Fitting a nanobody to adenine phosphoribosyltransferase

The target is a bacterial adenine phosphoribosyltransferase, a salvage enzyme that recycles adenine into AMP. The site the nanobody addresses is built mostly from loops.

Target sequence: MNLRHYVRDIPDYPKKGITFFDITPILSTPKAFRYVIDQLYEKYKDCGADKIVAADARGFIFGAPLALKMGIGFVPIRKPGKLPYKNRCVTYDLEYGSDTLCMHVDAIEQGDKILMIDDLLATGGTAEGMIKLIREAGGEIVGAGFVIQLSFLDGDEVMRAADVKHDFLIGID

Starting nanobody: QLQLVESGGGLVQAGGSMRLSCAASRNVADDLLGWHRQAPGKQRELVAKIRETITYYADSVKGRFTISRDNTKNTVYLQMNSLKVEDTAVYYCAASPPGSENIYWGQGTQVTVSS

A model of the two together, with the target as the first chain:
């Protein structure tokens, strides 16, 4: 299956000169959605993960079905105020200000083996924040899987610098 | 808002050289800058990128093309040497601000390499 055919290129969104890569055709096409989950499963079925960690909101779309297929737990990472109960949070810088990622303080136990899953690797900022959060909780990251990687941006260098092996299903130049 | 304007494209014979320029509407010293190309009937591909002094080149152009920048002019260049017919494409300038997941694109400039 050619997954790239199920990614819609939206020119000039949100502003002129920017191309947005819309994954909703993957989600709405049962064979494509199953194929994504099956490909991630084949990459990670033997990685030894105890839990999948994914970020709000599009990471959940792929992380939760994969966790179910692998027979392991799922840990959501969300923005502040979206997770009732006690949180652990990390703040990281963005182009305009900062962003914060949170998870429950009891979501990860010391020595848990963690697989990271998200829809997109772009600058690597979200992934870097997730890595920090997981490691501060005592988790060991055994891999990171992405549906799309944007080759122009430095996400792959961020992953390499953090010593996290990652994979992707679609490379977009 | 960032605007990118490519120039320098045109017709060149195989074995020749050409230099593309891309002028940015603001200071881009901290931006990730690059060149992509799209040949007829093919998908857009990354050609070269630069952040500060760190460069990357696609295997197909390594040793023949050089990306450089002049921060005083807010301009990025692509020097293309030993041009081949397969280098024929529309060349697009791209930029991304630090920490941004968005990519700003120019309108493109045509490069045609004749045999």
């Amino acid at each position: 299956m050619n997954l790239r055919h199920y990614v819609r290129d939206i020119p000039d969104y949100p502003k002129k000169g920017i191309t947005f890569f819309d994954i909703t055709p993957i989600l709405s096409t049962p064979k494509a959605f199953r194929y994504v989950i099956d490909q991630l499963y084949e990459k990670y079925k033997d990685c030894g993960a105890d839990k999948i960690v994914a970020a709000d909101a599009r990471g959940f779309i792929f992380g939760a079905p994969l966790a179910l297929k692998m027979g392991i737990g799922f840990v959501p990472i969300r923005k502040p105020g979206k997770l009732p109960y006690k949180n652990r949070c990390v703040t990281y810088d963005l182009e305009y200000g900062s962003d914060t990622l949170c998870m429950h303080v009891d979501a990860i136990e010391q020595g848990d083996k963690i697989l990271m899953i998200d829809d997109l690797l772009a600058t690597g900022g979200t992934a870097e924040g997730m890595i920090k959060l997981i490691r501060e909780a005592g988790g060991e990251i055994v891999g990171a899987g992405f549906v799309i990687q944007l080759s122009f941006l430095d996400g792959d260098e961020v992953m390499r610098a953090a010593d996290v092996k990652h994979d992707f299903l679609i490379g977009i130049d | 808002q960032l605007q990118l304007v490519e120039s320098g494209g045109g017709l060149v014979q195989a074995g020749g050289s050409m230099r593309l320029s891309c002028a940015a509407s603001r200071n881009v010293a901290d931006d990730l800058l690059g060149w992509h190309r799209q040949a007829p009937g093919k998908q857009r591909e990354l050609v070269a990128k630069i952040r500060e002094t760190i460069t990357y080149y696609a295997d197909s152009v390594k040793g023949r093309f050089t990306i450089s920048r002049d921060n005083t002019k807010n301009t990025v260049y692509l020097q293309m040497n030993s041009l081949k017919v397969e280098d024929t494409a529309v060349y697009y300038c791209a930029a991304s601000p630090p920490g941004s997941e968005n990519i700003y694109w120019g309108q493109g400039t045509q490069v045609t390499v004749s045999s």

The structures and binding outcomes here all come from a predictive model, and none is measured. Residues are numbered sequentially along each chain rather than by an antibody convention. Each trial makes one or more swaps in the reference, the best nanobody so far, and they are kept only if the variant comes out ahead.

Nanobody Gly34, in CDR1, only grazes target Phe152. What happens on swapping glycine 34 to leucine? The variant comes out far behind in the prediction. The model cannot place it reliably on the target, so there are no new contacts to read. Probably the space beside Phe152 is too tight for a leucine side chain.

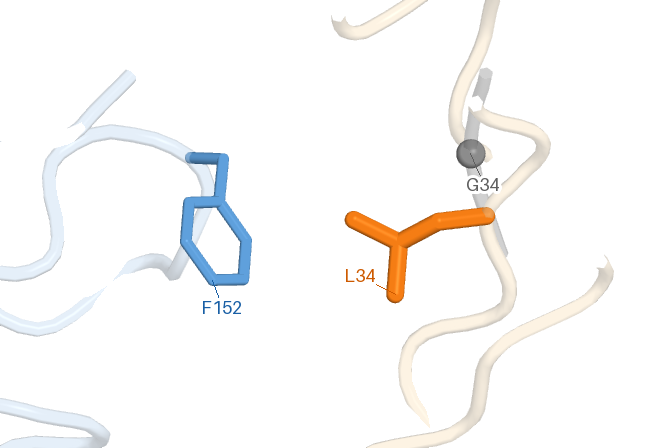
Glycine 34 to leucine, with the old residue in gray, the new one in orange and target Phe152 in blue. Dashes in these pictures mark polar contacts in a single prediction; the text counts only contacts that most of the models share.

Nanobody Leu32 rests on target Phe152 and Leu153, which Ser96 of CDR3 just brushes. In the same CDR, Pro97 skims target Glu95, while Ser100 leans on it and hydrogen-bonds to it. How do leucine 32 to valine, serine 96 to leucine, proline 97 to histidine and serine 100 to histidine fare together? The prediction puts them far behind. No dependable complex emerges, and the blame cannot be assigned to any one swap.

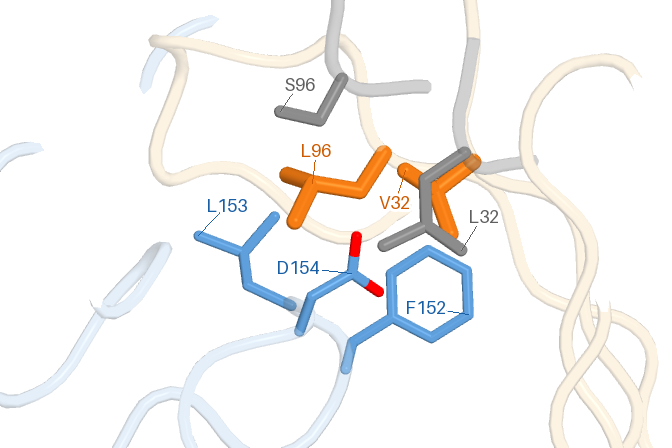
Leucine 32 to valine and serine 96 to leucine, near target Phe152, Leu153 and Asp154.

What about isoleucine 103 to methionine, at a CDR3 position lying against target Phe152 and Leu153? It comes out about level, so isoleucine stays. Methionine keeps the Phe152 contact, loses Leu153 and makes a backbone-to-backbone hydrogen bond with target Gly17. The position seems to tolerate another hydrophobic side chain of similar size.

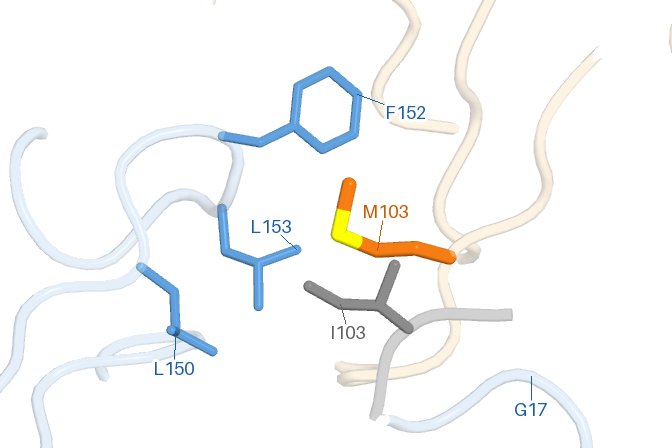
Isoleucine 103 to methionine, with target Gly17, Leu150, Phe152 and Leu153.

Lys49, in CDR2, hydrogen-bonds to the target backbone at Ser151, Phe152 and Leu153, lies along Phe152 and forms a salt bridge with target Asp154. What does lysine 49 to tyrosine do? It leaves the design far behind in the prediction, with no trustworthy placement. A rigid, neutral ring probably cannot replace an ammonium group that serves both backbone carbonyls and an acidic side chain.

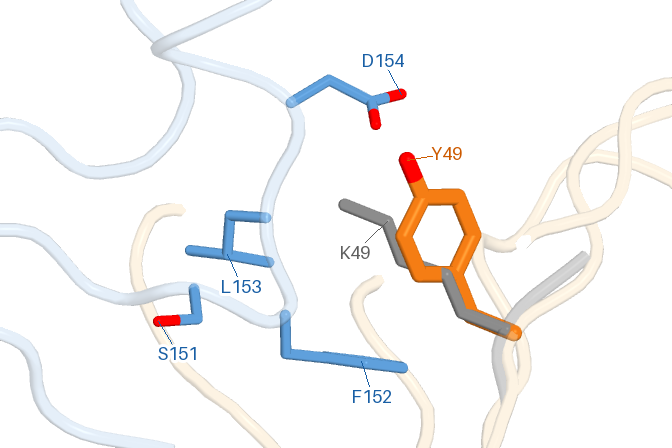
Lysine 49 to tyrosine, laid onto the reference pose beside target Ser151 through Asp154.

How does leucine 32 to tyrosine fare, where the leucine meets target Phe152 and Leu153? This variant also falls far behind, and its position on the target is uncertain. Aromatic rings can pair well, but tyrosine may be too long or too polar for this hydrophobic spot.

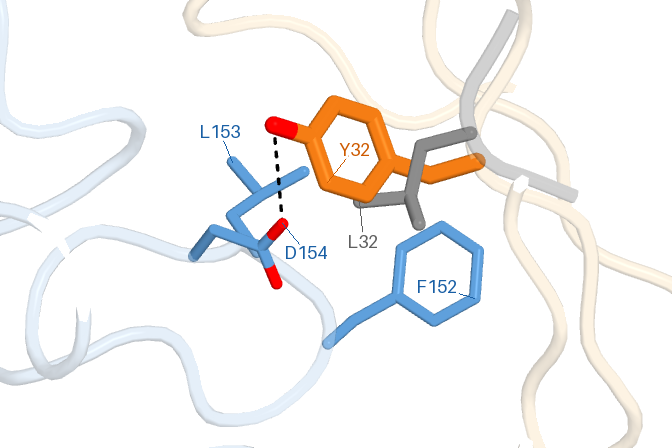
Leucine 32 to tyrosine, beside target Phe152, Leu153 and Asp154.

Nanobody Ser100 touches target Glu95 and hydrogen-bonds to it. What follows from serine 100 to asparagine? The prediction is essentially unchanged, and the reference stands. Asparagine keeps both interactions, presumably because its amide can donate a hydrogen bond much as the hydroxyl does.

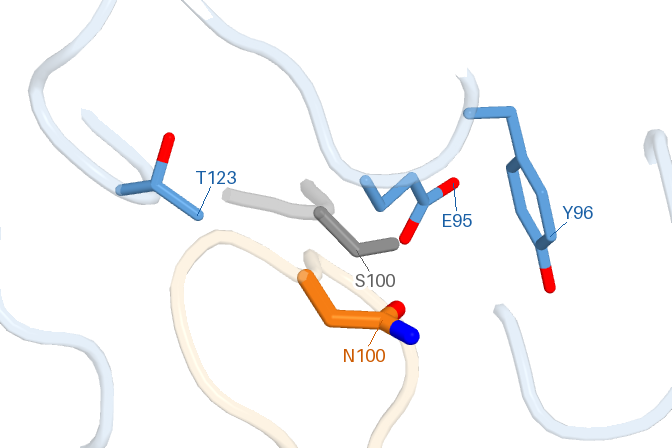
Serine 100 to asparagine, with target Glu95, Tyr96 and Thr123.

Leucine 32 to isoleucine moves a branch in the side chain that sits against target Phe152 and Leu153. What is the effect? The variant comes out ahead in the prediction and becomes the reference. Ile32 keeps both contacts and adds target Asp154, while nanobody Glu101 gains a contact with target Ile18. With size and hydrophobicity nearly constant, a better fit in shape is the likely reason.

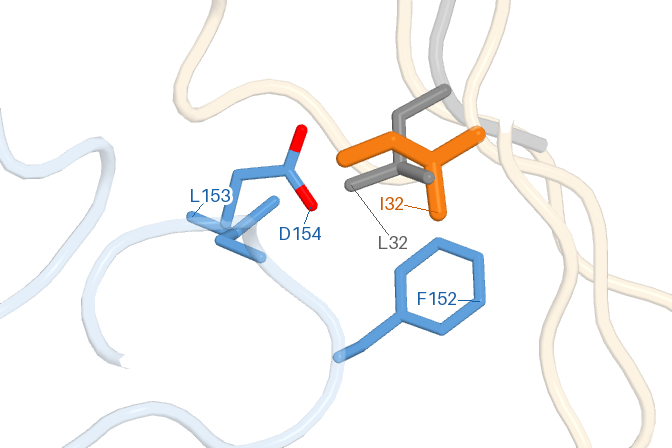
Leucine 32 to isoleucine, against target Phe152, Leu153 and Asp154.

In this reference, nanobody Lys49 keeps its backbone bonds but pairs with target Asp156. Nanobody Ala94 touches target Phe152, Ser100 bonds to target Glu95, and Ile103 contacts target Gly17, Phe152 and Leu153. What comes of combining lysine 49 to arginine, alanine 94 to glutamate, serine 100 to histidine and isoleucine 103 to serine? The set lands far behind, without a reliable modelled complex. Adding charge and removing hydrophobic surface around Phe152 are plausible causes, though this trial cannot separate the swaps.

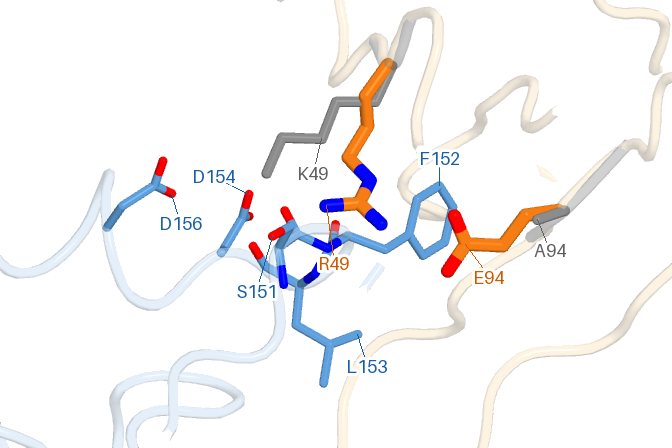
Lysine 49 to arginine and alanine 94 to glutamate, laid onto the reference pose with target Ser151 through Asp154 and Asp156.

Asn102, in CDR3, lies against target Gly17. Where does asparagine 102 to aspartate leave the design? It comes out behind in the prediction. The aspartate forms a salt bridge with target Lys15 and touches target Ile18 in place of Gly17, while nanobody Glu101 loses its Ile18 contact. The charge pair may draw the loop into a less favorable arrangement.

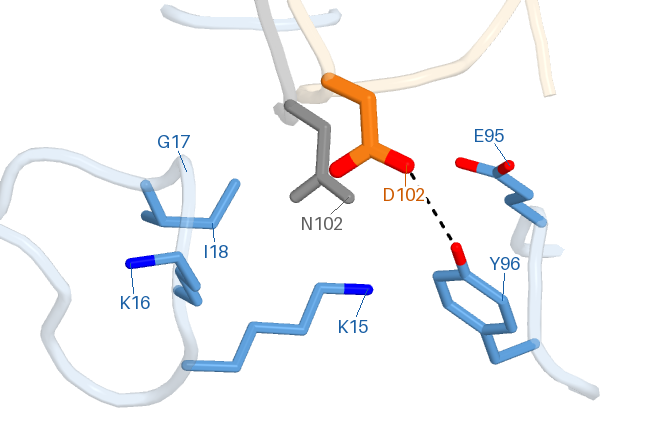
Asparagine 102 to aspartate, with target Lys15 through Ile18, Glu95 and Tyr96.

Nanobody Ser96 now sits against target Phe152. What does serine 96 to arginine bring? The prediction places it far behind and finds no convincing way to seat it. A long, charged side chain probably cannot fit where serine approaches the ring so closely.

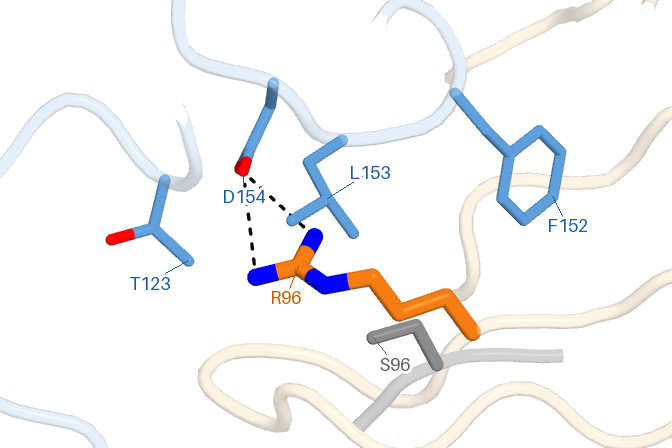
Serine 96 to arginine, among target Thr123, Phe152, Leu153 and Asp154.

And serine 100 to arginine, where the serine hydrogen-bonds to target Glu95? The two designs come out roughly even, so serine remains. Arginine rests against Glu95 with neither a hydrogen bond nor a salt bridge. There seems to be spare room here, and neighboring opposite charges need not pair up.

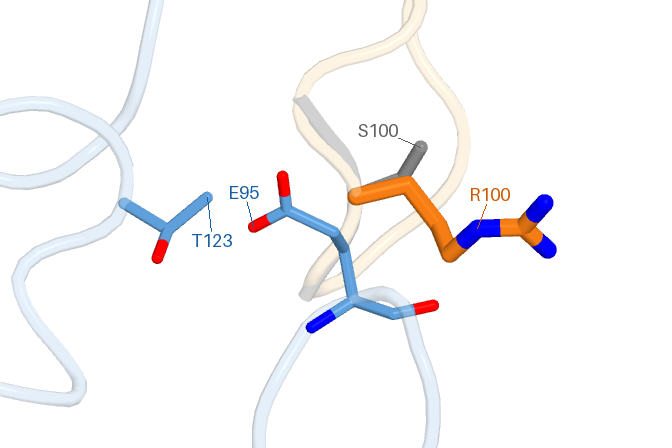
Serine 100 to arginine, near target Glu95 and Thr123.

Arg51, in CDR2, presses on target Asp154 and forms a salt bridge with it. How does arginine 51 to asparagine compare? It is about level in the prediction and is not kept. Asparagine hydrogen-bonds to target Asp154 and Glu157, nanobody Lys49 picks up a salt bridge with that aspartate, and nanobody Ile54 meets that glutamate. These gains plausibly offset the loss of arginine.

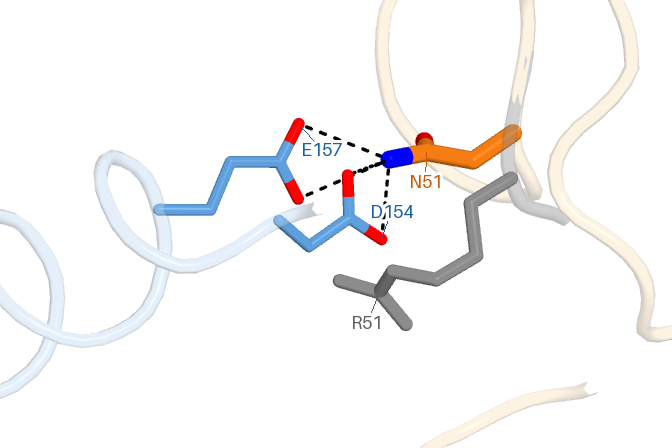
Arginine 51 to asparagine, with target Asp154 and Glu157.

What does lysine 49 to arginine do alone, given the lysine's bonds to the target backbone at Ser151, Phe152 and Leu153? The variant comes out behind. Arginine still lies on Phe152 and pairs with target Asp156, but the hydrogen bond to the Phe152 backbone is gone. Charge alone seems insufficient: lysine's compact tip may suit this loop better than a broad, flat guanidinium group.

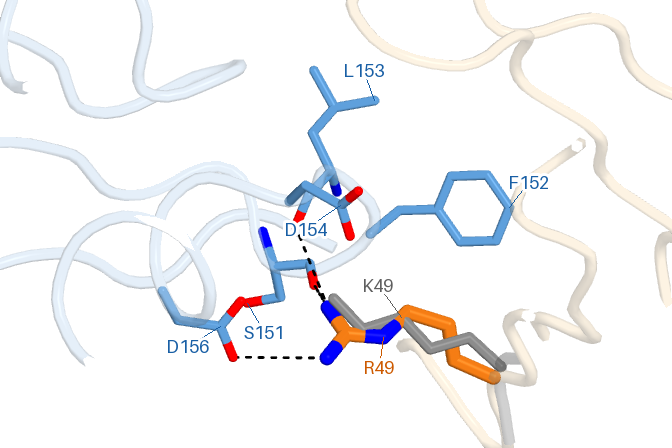
Lysine 49 to arginine, beside target Ser151 through Asp154 and Asp156.

Serine 96 to valine puts a hydrophobic group where serine touches target Phe152. What is the result? Valine comes out far behind in the prediction. It contacts target Phe152 and Leu153, but nanobody His36, Glu101 and Ile103 lose their contacts with target Asp173, Ile18 and Leu153, respectively. Even modest extra bulk may wedge the interface apart, which would also fit the arginine result here.

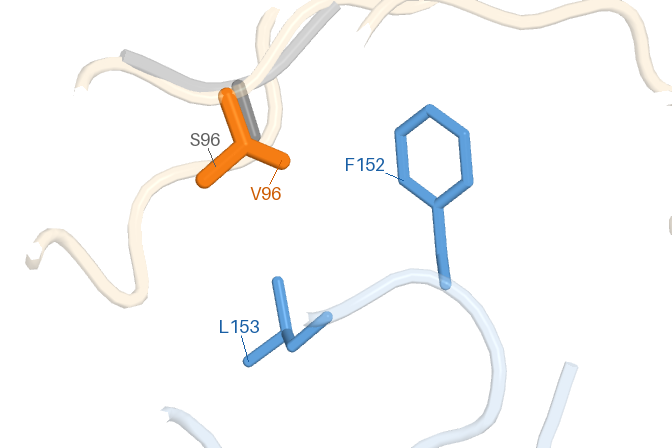
Serine 96 to valine, against target Phe152 and Leu153.

How does the design respond to serine 100 to aspartate, replacing the hydrogen-bond partner of target Glu95? It drops behind the reference. Aspartate only skims target Thr123 and Leu153, nanobody Glu101 loses target Leu153, and nanobody Asn102 loses target Gly17. Since asparagine and arginine are tolerated, repulsion from Glu95 is a likelier cause than size.

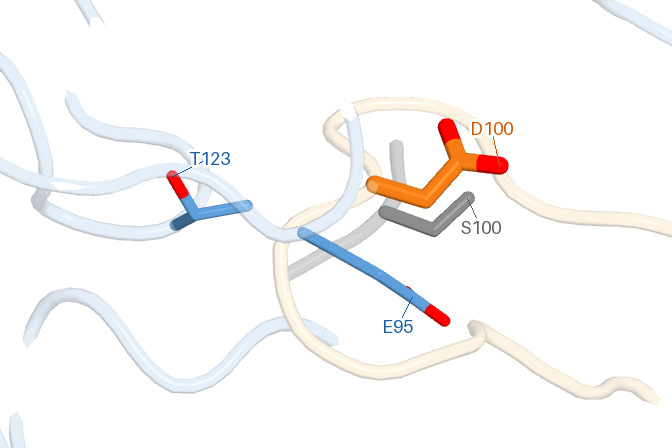
Serine 100 to aspartate, near target Glu95 and Thr123.

Asparagine 102 to glutamine lengthens the side chain that touches target Gly17. How does it fare? Glutamine comes out ahead in the prediction and joins Ile32 in the reference. It contacts target Gly17 and Ile18 and hydrogen-bonds to the backbone of target Lys16. The extra methylene probably brings the neutral amide within reach of that backbone.

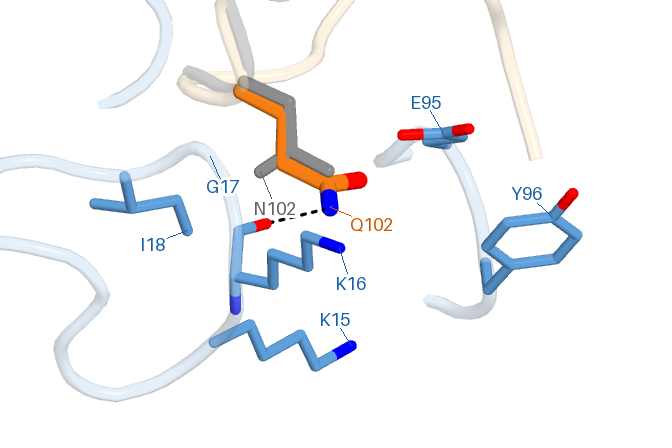
Asparagine 102 to glutamine, with target Lys15 through Ile18, Glu95 and Tyr96.

On the nanobody, Asp31 has no lasting target contact, Ile54 grazes target Glu157, Gly99 brushes target Glu95 and Thr123, and Glu101 rests on target Ile18, Ala122 and Leu153. What happens with aspartate 31 to tyrosine, isoleucine 54 to leucine, glycine 99 to leucine and glutamate 101 to leucine together? The prediction puts the combination ahead, and all four swaps enter the reference.

Tyr31 still has no steady partner. Leu54 settles against target Glu157, Leu99 covers target Asp93, Leu94 and Glu95, and Leu101 meets target Ile18 and Thr123. Nanobody Ser100 gains packing against Glu95, while nanobody Lys49 loses its bond to the target Phe152 backbone, so that bond appears dispensable. Broader packing and less negative charge near an acidic surface may both help, but no single swap can be credited.

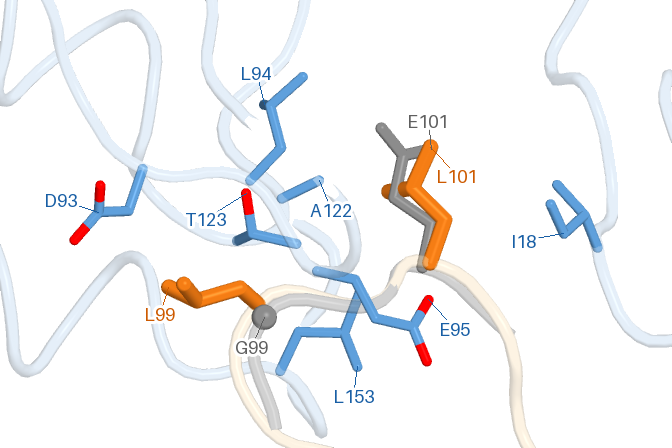
Glutamate 101 to leucine and glycine 99 to leucine, with target Ile18, Asp93 through Glu95, Ala122, Thr123 and Leu153.

Nanobody Gln102 bonds to the backbone of target Lys16 and lies against target Gly17. What does glutamine 102 to aspartate do in this setting? It comes out far behind in the prediction. The salt bridge with target Lys15 appears again, but glutamine's contacts vanish, as does the backbone hydrogen bond between nanobody Ile103 and target Gly17. Holding this loop's backbone seems to matter more than pairing with its lysine.

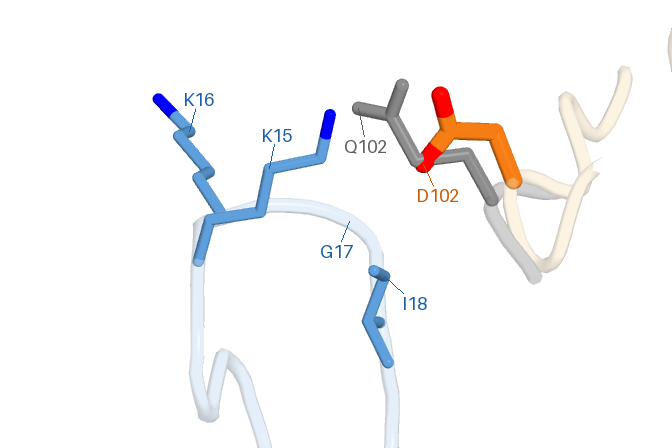
Glutamine 102 to aspartate, beside target Lys15 through Ile18.

The best design overall carries Tyr31, Ile32, Leu54, Leu99, Leu101 and Gln102. It comes out far ahead of the starting nanobody in the prediction, and its interface is modelled with confidence.

Its sequence: QLQLVESGGGLVQAGGSMRLSCAASRNVADYILGWHRQAPGKQRELVAKIRETLTYYADSVKGRFTISRDNTKNTVYLQMNSLKVEDTAVYYCAASPPLSLQIYWGQGTQVTVSS

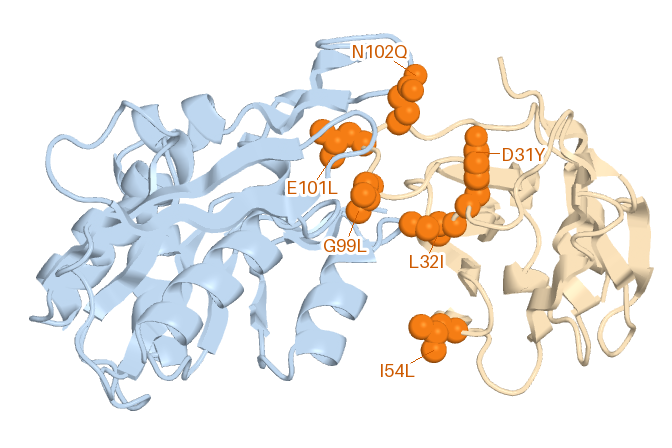
The whole final complex, with the target in pale blue, the nanobody in pale orange and the side chains that differ from the start as orange spheres.

The predictions favor a snug enclosure for target Phe152, formed by nanobody Ile32, Lys49, Ala94, Ser96 and Ile103 together with framework residues His36 and Leu46. Isoleucine is the best residue tried at 32, and either isoleucine or methionine serves at 103. Lysine is preferred at 49, where it bonds to the target backbone and pairs with a nearby aspartate.

Around that core, the predictions favor a neutral glutamine at nanobody position 102, reaching the backbone of target Lys16. Leucines at 54, 99 and 101 line the edges of the interface, though they are supported only as a group with Tyr31. There is more freedom at 51, which accepts arginine or asparagine, and at 100, which accepts serine, asparagine or arginine. The choices predicted to be worth avoiding are added bulk at 34 or 96, tyrosine at 32, tyrosine or arginine at 49, and aspartate at 100 or 102.